# Side-chain swaps in a minibinder against a YCII-related domain-containing protein

The target was a YCII-related domain-containing protein from Micrococcales.

Target sequence: MEYMLFICTDPSAPAYVAAEDNIGEWVAETRARGVARHGNRLRPVEDATTVTVRAGEVVVSDGPFAETKEWIAGYDILDCTDLDEAIEMASKHPMARFGKIEIRPVWPFDEPVTGEQATGEQATDEQATDEQATGE

Starting binder sequence: GLEDMSAEELERLLERLAERAAELAVEIDRDENGPRPGMSPDQIALIMLKEIYARGPDSDDPRARLAYQLIERANEVRARLRELAQ

Modelled complex:
């Protein structure tokens, strides 16, 4: 089951300590368990754009849709056995300590009929891909 | 090697490796993305180290290759520290 991890800043979190930033171990473990699917960092909140349409009127504003001191800095999608595994993986992420992580289960539009898989397809790319950050 | 080091020596090595990796991450980010008003170097390191590690060992940027190696070495040091804490 896929879980979205929202990687968020938290002004109340402890100060960053580089030696406690074990992101390399986290990445290696998610790959070794075969749970890593996709993730990326996001541009700073100053680069956000918000769009609404009200009474047929398009409104475009700079910045995030809500003014908050906690904003989304990145995301990961993990395919875990259950929520307990997703919590375990999130708790090992350095941003669980230096920020906060919200876990949201993904809700697919089309679910297979109970007890069968359509055509018995297999994921051929089980290994975490080298999904590069786009901000090179 | 690591097997000859005390826990205290390993912890100091970890601090040095991690601090150097974080410094490189900030430098790479500034060159690739320009200034980030409102973000500290620590916040930049937090978001950048995952991306640098995901680039793998063969990045075109020699600083990113070095940062990758430092992260890998830090992983080894952490593993050794866990063995000693057994």
């Amino acid at each position: 089951m896929e879980y979205m991890l929202f990687i968020c800043t938290d002004p109340s979190a402890p100060a960053y300590v580089a030696a406690e930033d074990n992101i390399g171990e986290w990445v290696a473990e998610t790959r070794a368990r075969g749970v890593a699917r996709h993730g990326n960092r996001l541009r700073p909140v100053e680069d956000a754009t918000t769009v609404t349409v009200r009474a047929g009127e398009v409104v475009v504003s700079d910045g995030p849709f809500a003014e908050t001191k906690e904003w989304i800095a990145g995301y990961d999608i993990l395919d875990c056995t259950d929520l307990d595994e997703a919590i375990e993986m999130a708790s090992k992420h350095p941003m669980a300590r230096f920020g906060k992580i919200e876990i949201r289960p993904v809700w697919p539009f089309d679910e297979p009929v109970t007890g069968e898989q359509a055509t018995g397809e297999q994921a051929t790319d089980e290994q975490a891909t080298d999904e590069q950050a786009t901000g090179e | 090697g690591l097997e000859d080091m005390s826990a205290e020596e390993l912890e100091r090595l970890l601090e040095r490796l991690a601090e150097r990796a974080a410094e490189l991450a900030v430098e790479i980010d500034r060159d690739e993305n320009g200034p980030r008003p409102g973000m500290s170097p620590d916040q930049i390191a937090l978001i950048m180290l995952k991306e640098i590690y995901a680039r793998g060992p063969d990045s075109d940027d020699p600083r990113a290759r070095l940062a990758y190696q430092l992260i890998e070495r830090a992983n080894e040091v952490r593993a050794r520290l866990r063995e000693l804490a057994q």

All structures and effects on binding described here came from computational prediction, not from laboratory measurement.

## 1. E15F/R36M

E15F/R36M was predicted to diminish binding sharply relative to the starting design, the first parent. Binder Glu15, in helix 1, had only grazed target Ala19, while the loop residue Arg36 lay against target Pro44, near the similarly charged Arg41 and Arg43. Methionine removed that charge, but the variant could not be placed reliably on the target, and neither swap could be blamed individually.

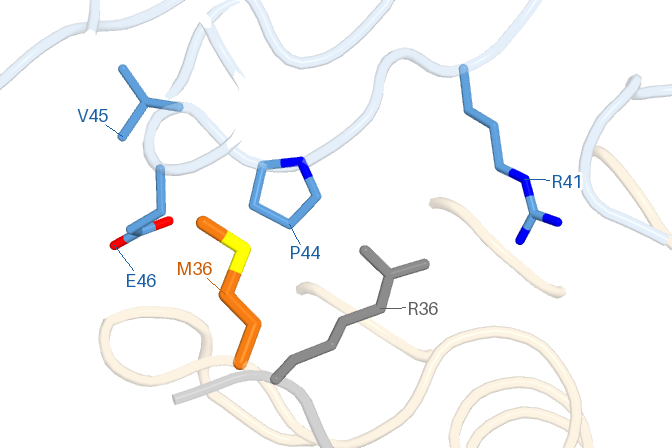
R36M laid onto the parent's pose, with the old side chain gray, the new one orange, and target Arg41, Pro44, Val45 and Glu46 blue. Here and below, any dashes link polar atoms that lie close in one sampled model; the discussion ignores those that don't recur across predictions.

## 2. K50Q/A54E

With K50Q/A54E, both in helix 2, the modelled interface improved. Binder Lys50 had touched target Ile23 and Val27 and formed a salt bridge with Asp76. Glutamine kept the Ile23 contact and hydrogen-bonded to both Asp76 and His93, plausibly because its amide can donate and accept hydrogen bonds.

Binder Ala54 had just reached target Arg31, whereas Glu54 rested against Val27, at the price of bringing negative charge near Asp76. The swaps shared the credit, and this variant became the parent.

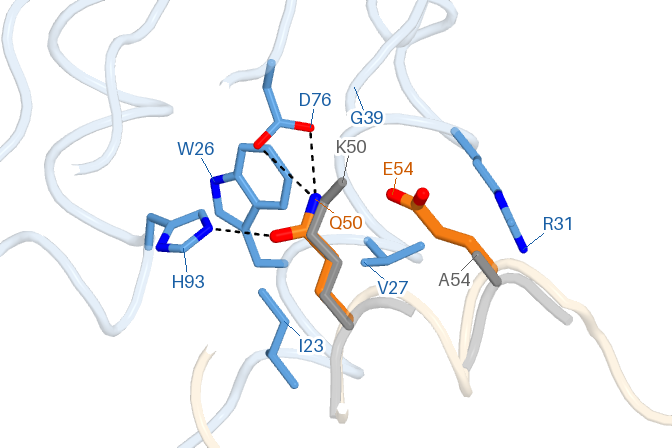
K50Q/A54E with target Ile23, Val27, Arg31, Asp76 and His93.

## 3. M39W/D42V

M39W/D42V underperformed badly in silico. The binder's loop residue Met39 had leaned on target Pro44, and Asp42 in helix 2 on target Tyr16. No dependable binding arrangement emerged afterward. A bulky indole may have crowded the loop, or the branched valine may have suited the helix poorly.

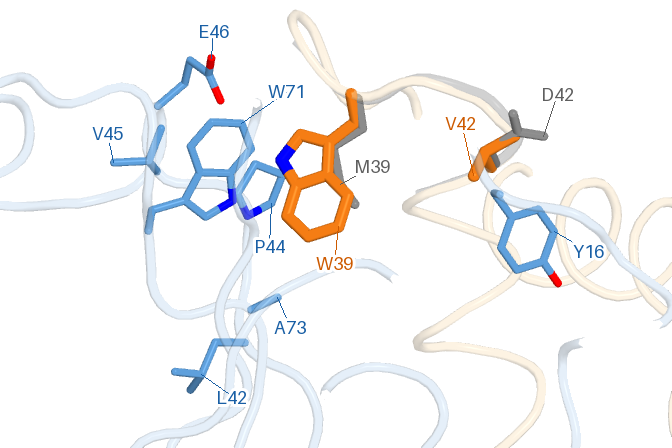
M39W/D42V with target Tyr16, Pro44, Glu46 and Trp71.

## 4. L14W

The swap L14W was predicted to destabilize the complex severely. Binder Leu14, in helix 1, had made only glancing contact with target Ala19, and the tryptophan variant had no trustworthy placement. So small a contact did not explain so large a loss.

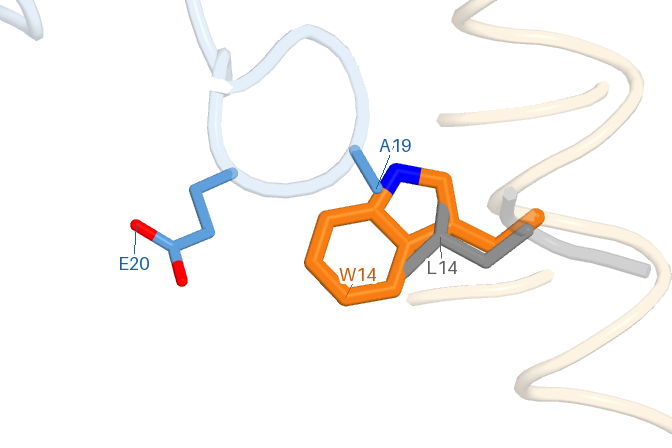
L14W beside target Ala19 and Glu20.

## 5. E19A

E19A left predicted binding essentially unchanged, and the parent was kept. Glutamate and alanine at this helix 1 position both merely brushed target Ala18, suggesting that the carboxylate had contributed little.

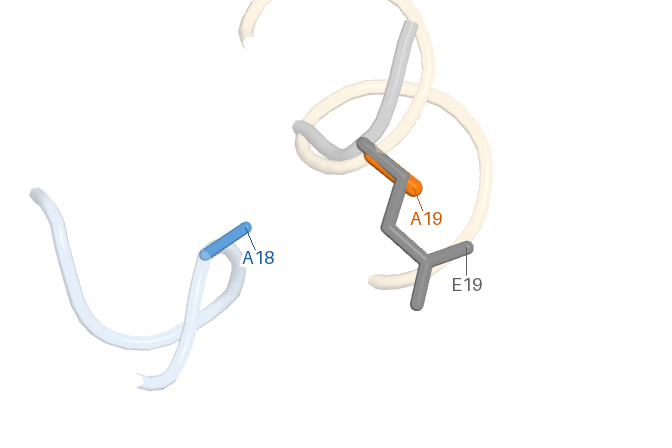
E19A beside target Ala18.

## 6. I47V

After I47V, the modelled interface held about level. Binder Ile47, in helix 2, had rested against target Arg41, while valine, one carbon smaller, only skimmed Arg41 and Ala73. The looser contact seemed tolerable but offered no gain, so isoleucine stayed.

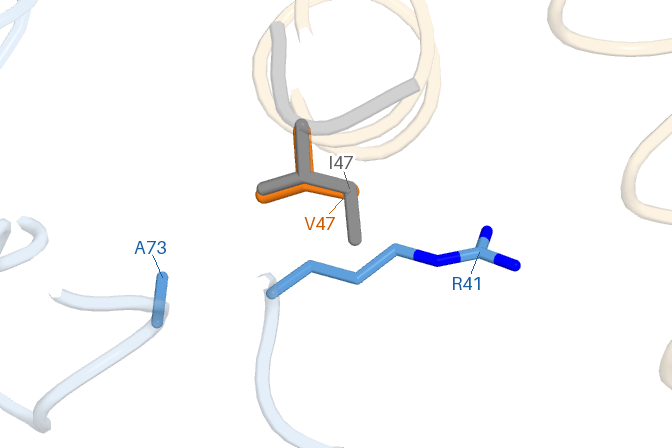
I47V with target Arg41 and Ala73.

## 7. Q50E

Q50E was predicted to diminish binding. Glutamate preserved the binder's contact with target Ile23 but lost the hydrogen bonds to Asp76 and His93, and it set a negative charge beside Asp76. Binder Glu54 moved away from Asp76 and formed a salt bridge with target Arg31, without making up the loss. Since glutamine and glutamate are nearly identical in shape, the result pointed to the value of the neutral amide.

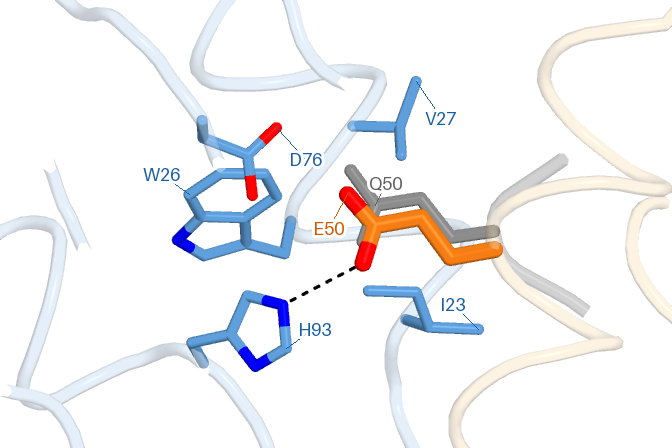
Q50E with target Ile23, Asp76 and His93.

## 8. L14D

With L14D, the modelled interface deteriorated drastically. The light touch of binder Leu14 on target Ala19 gave way to a complex with no reliable geometry. A large aromatic and a small acid had now both fared poorly here, hinting that leucine helped hold the binder's own helices in position.

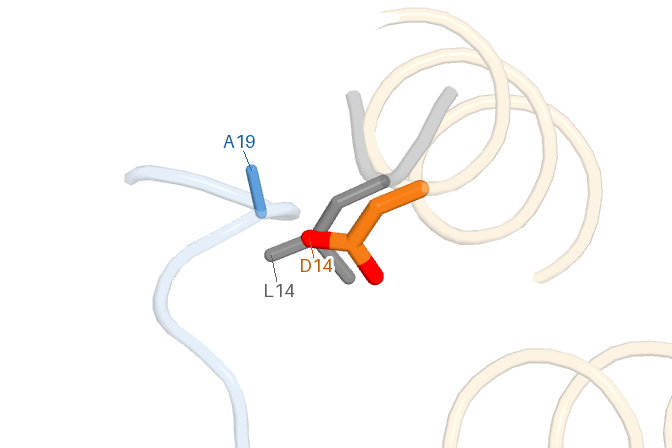
L14D beside target Ala19.

## 9. Q50D

Q50D greatly underperformed the parent in silico. Binder Gln50 had touched target Ile23 and hydrogen-bonded to Asp76 and His93, but the aspartate variant could not be positioned with confidence. Aspartate probably combined glutamate's charge conflict with too short a reach.

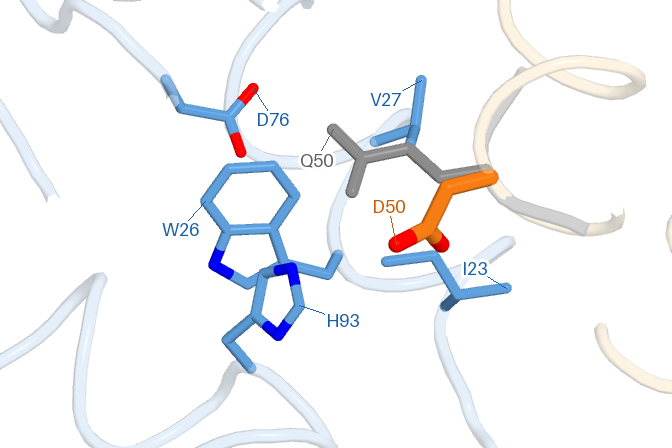
Q50D laid onto the parent's pose, with target Ile23, Asp76 and His93.

## 10. L46V/M48A

The helix 2 pair L46V/M48A was predicted to destabilize the complex substantially. Binder Leu46 had nestled among target Tyr16, Met95 and Phe98, and valine no longer reached Phe98. Binder Met48 had lain along target Arg41, which alanine scarcely met. Binder Ala18 also lost contact with target Ala19. Both swaps removed nonpolar surface, a likely cause of the loss, though their shares were unresolved.

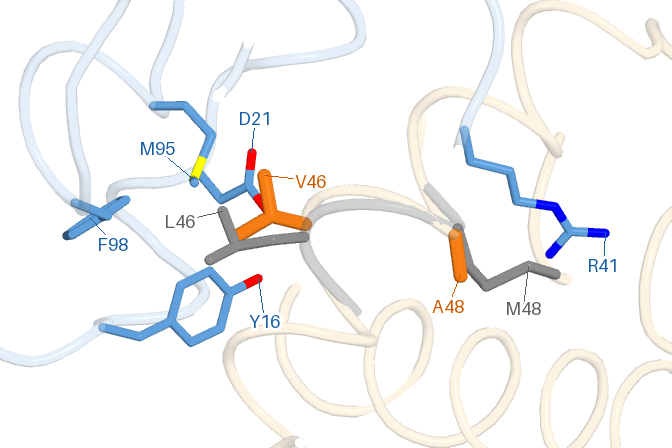
L46V/M48A with target Tyr16, Arg41, Met95 and Phe98.

## 11. G38S

G38S was predicted to boost binding. Glycine in the binder's loop had hardly contacted target Glu46, whereas serine hydrogen-bonded to it, and binder Asn33 gained a hydrogen bond to target Arg43. A hydroxyl is a good partner for a carboxylate, and replacing glycine may also have steadied the loop. This variant became the parent.

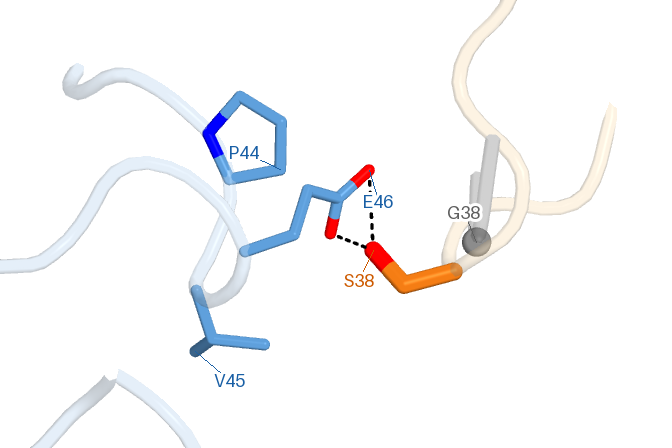
G38S with target Pro44, Val45 and Glu46.

## 12. R36Q

With R36Q, the modelled interface improved. Glutamine kept the binder loop's contact with target Pro44 while removing a positive charge near target Arg41, so relief of repulsion was the likely reason. Methionine had also removed that charge in the first variant, but its effect could not be separated from that of E15F. Gln36 was carried forward.

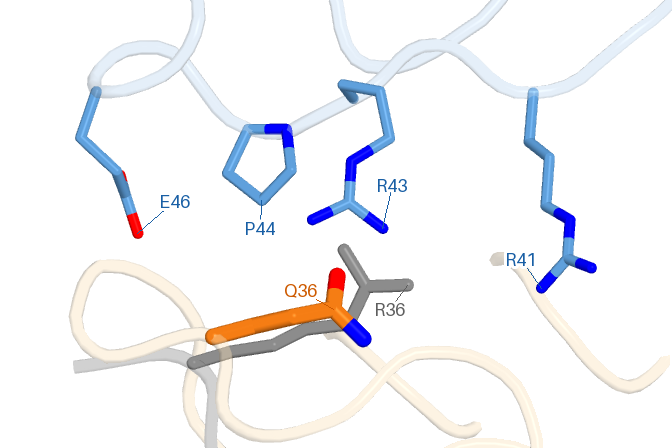
R36Q with target Arg41, Arg43, Pro44 and Glu46.

## 13. L46K/L49I

L46K/L49I was predicted to diminish binding heavily, and the variant yielded no credible arrangement on the target. In the parent's helix 2, Leu46 had sat among target Tyr16, Met95 and Phe98, while Leu49 lightly touched Tyr16, Asp21 and Ile23. Burying a lysine charge in that hydrophobic patch would be costly, although the branched isoleucine may have contributed too.

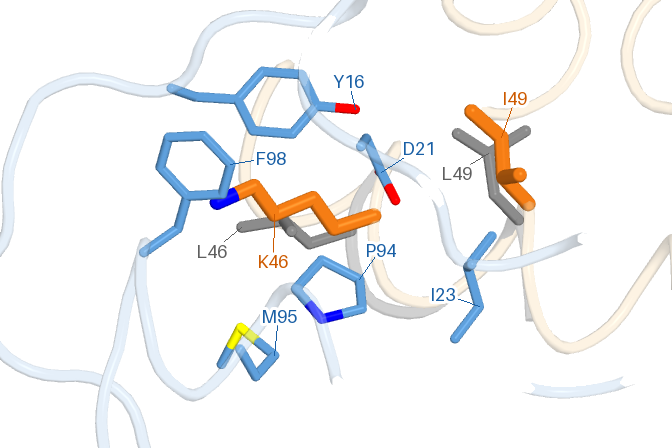
L46K/L49I laid onto the parent's pose, with target Tyr16, Asp21, Ile23, Met95 and Phe98.

## 14. Q43L/E51A

Q43L/E51A, both in helix 2, outperformed the parent in silico. Binder Gln43 had been at the edge of contact with target Thr9 and Trp71, and leucine settled against both, as might be expected of a nonpolar side chain beside an indole. Binder Glu51 had by then only skirted target Asn40 and Arg41, whereas alanine fitted against Arg41.

Binder Pro37 gained contact with target Glu46, Ser38 with target Trp71, and Glu54 a backbone hydrogen bond with target Arg31. Binder Asp29 and Glu32 lost salt bridges to target Arg41, apparently outweighed by the closer fit. Neither swap was tested alone, and both entered the new parent.

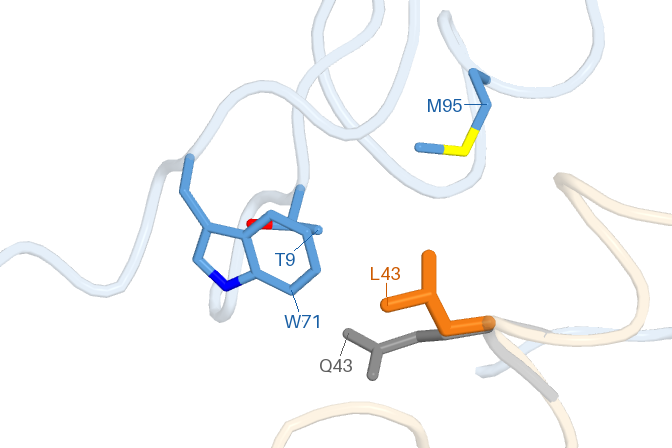
Q43L with target Thr9, Trp71 and Met95.

## 15. D42Y/N75I

The modelled interface deteriorated with D42Y/N75I. Binder Tyr42 touched target Tyr16, as aspartate had. In helix 3, Ile75 stayed against target Gly24 and Glu25 but could not reproduce asparagine's hydrogen bonds to their backbone.

The salt bridge to target Glu25 passed from binder Arg82 to Arg78, and binder Leu14 and Met39 gained contacts with target Ala19 and Trp71, respectively. The lost hydrogen bonds were one possible cause of the decline, but the tyrosine could not be ruled out.

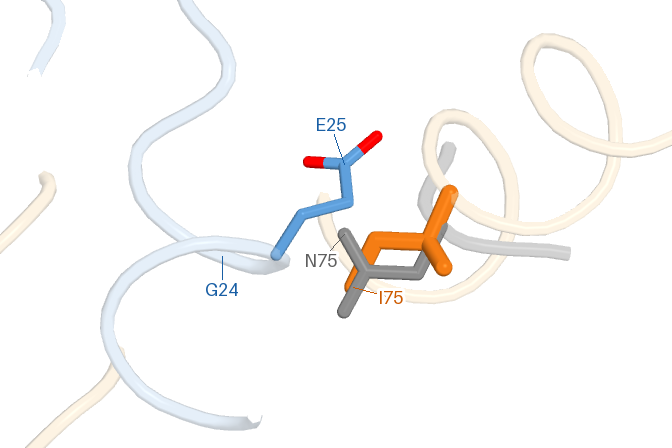
N75I with target Gly24 and Glu25.

## 16. L14A/L46F

L14A/L46F was predicted to destabilize the complex markedly. Binder Ala14 made no consistent target contact. Phe46 retained target Tyr16 and Met95 and reached Ile7 and His93, but lost Phe98.

In helix 1, binder Glu15, Ala18 and Glu19 now met target Ala19, while the contact with target Ala18 vanished. The binder also lost its Asn33 hydrogen bond to target Arg43 and its Gln36 contact with Pro44. These scattered changes suggested a shifted binder, which either swap could have caused.

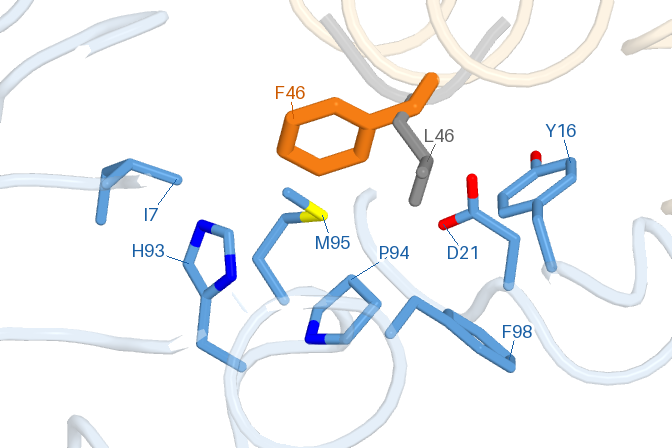
L46F with target Ile7, Tyr16, His93, Met95 and Phe98.

## 17. N75Q

N75Q made no appreciable difference to predicted binding, and the parent was kept. Binder Gln75 stayed against target Gly24 and Glu25 but lost the backbone hydrogen bonds. Again, binder Arg78 replaced Arg82 as the partner of target Glu25, and binder Leu14 met target Ala19. Those hydrogen bonds therefore seemed dispensable, so their loss alone was unlikely to explain the result of D42Y/N75I.

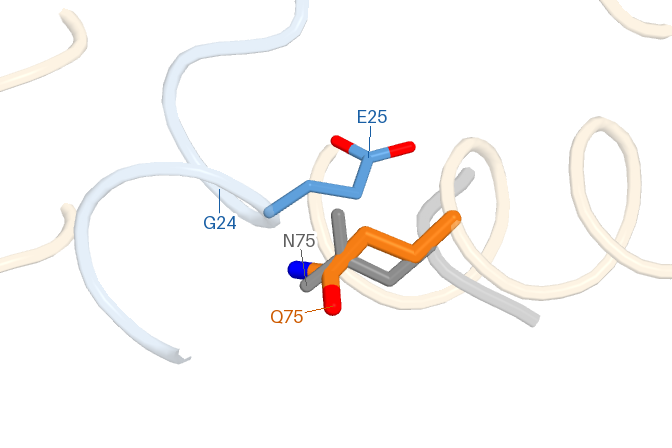
N75Q with target Gly24 and Glu25.

## The final design and what the target favored

The best design was variant 14, carrying R36Q/G38S/Q43L/K50Q/E51A/A54E. It far outperformed the starting design in silico, and its interface was predicted with confidence.

Final binder sequence: GLEDMSAEELERLLERLAERAAELAVEIDRDENGPQPSMSPDLIALIMLQAIYERGPDSDDPRARLAYQLIERANEVRARLRELAQ

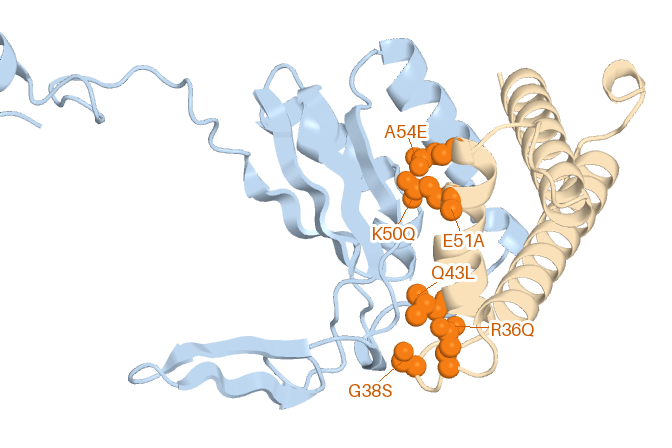
The final complex, with the target pale blue, the binder pale orange, and side chains that differ from the start as orange spheres.

The predictions favored an interface centered on binder helix 2. Leu46 fitted the hydrophobic patch of target Tyr16, Met95 and Phe98, and every variant replacing it fared far worse, though each carried a second swap. Position 50 favored a neutral amide able to reach target Asp76 and His93. The preferred helix also placed Leu43 against target Thr9 and Trp71, nonpolar residues at 47, 48 and 51 along target Arg41, and Tyr53 and Glu54 against target Val27.

In the binder's loop, the predictions favored neutral glutamine at 36, beside target Pro44, and a small hydrogen-bond donor at 38, facing target Glu46. Helix 3 held the region around target Glu25 through Arg78, Arg82 and position 75, where either amide served.

They disfavored acids at binder position 50, positive charge at 36, and replacement of Leu14, despite its slight contact with the target. Paired swaps also cautioned, less directly, against shrinking Met48 or changing Met39 and Asp42.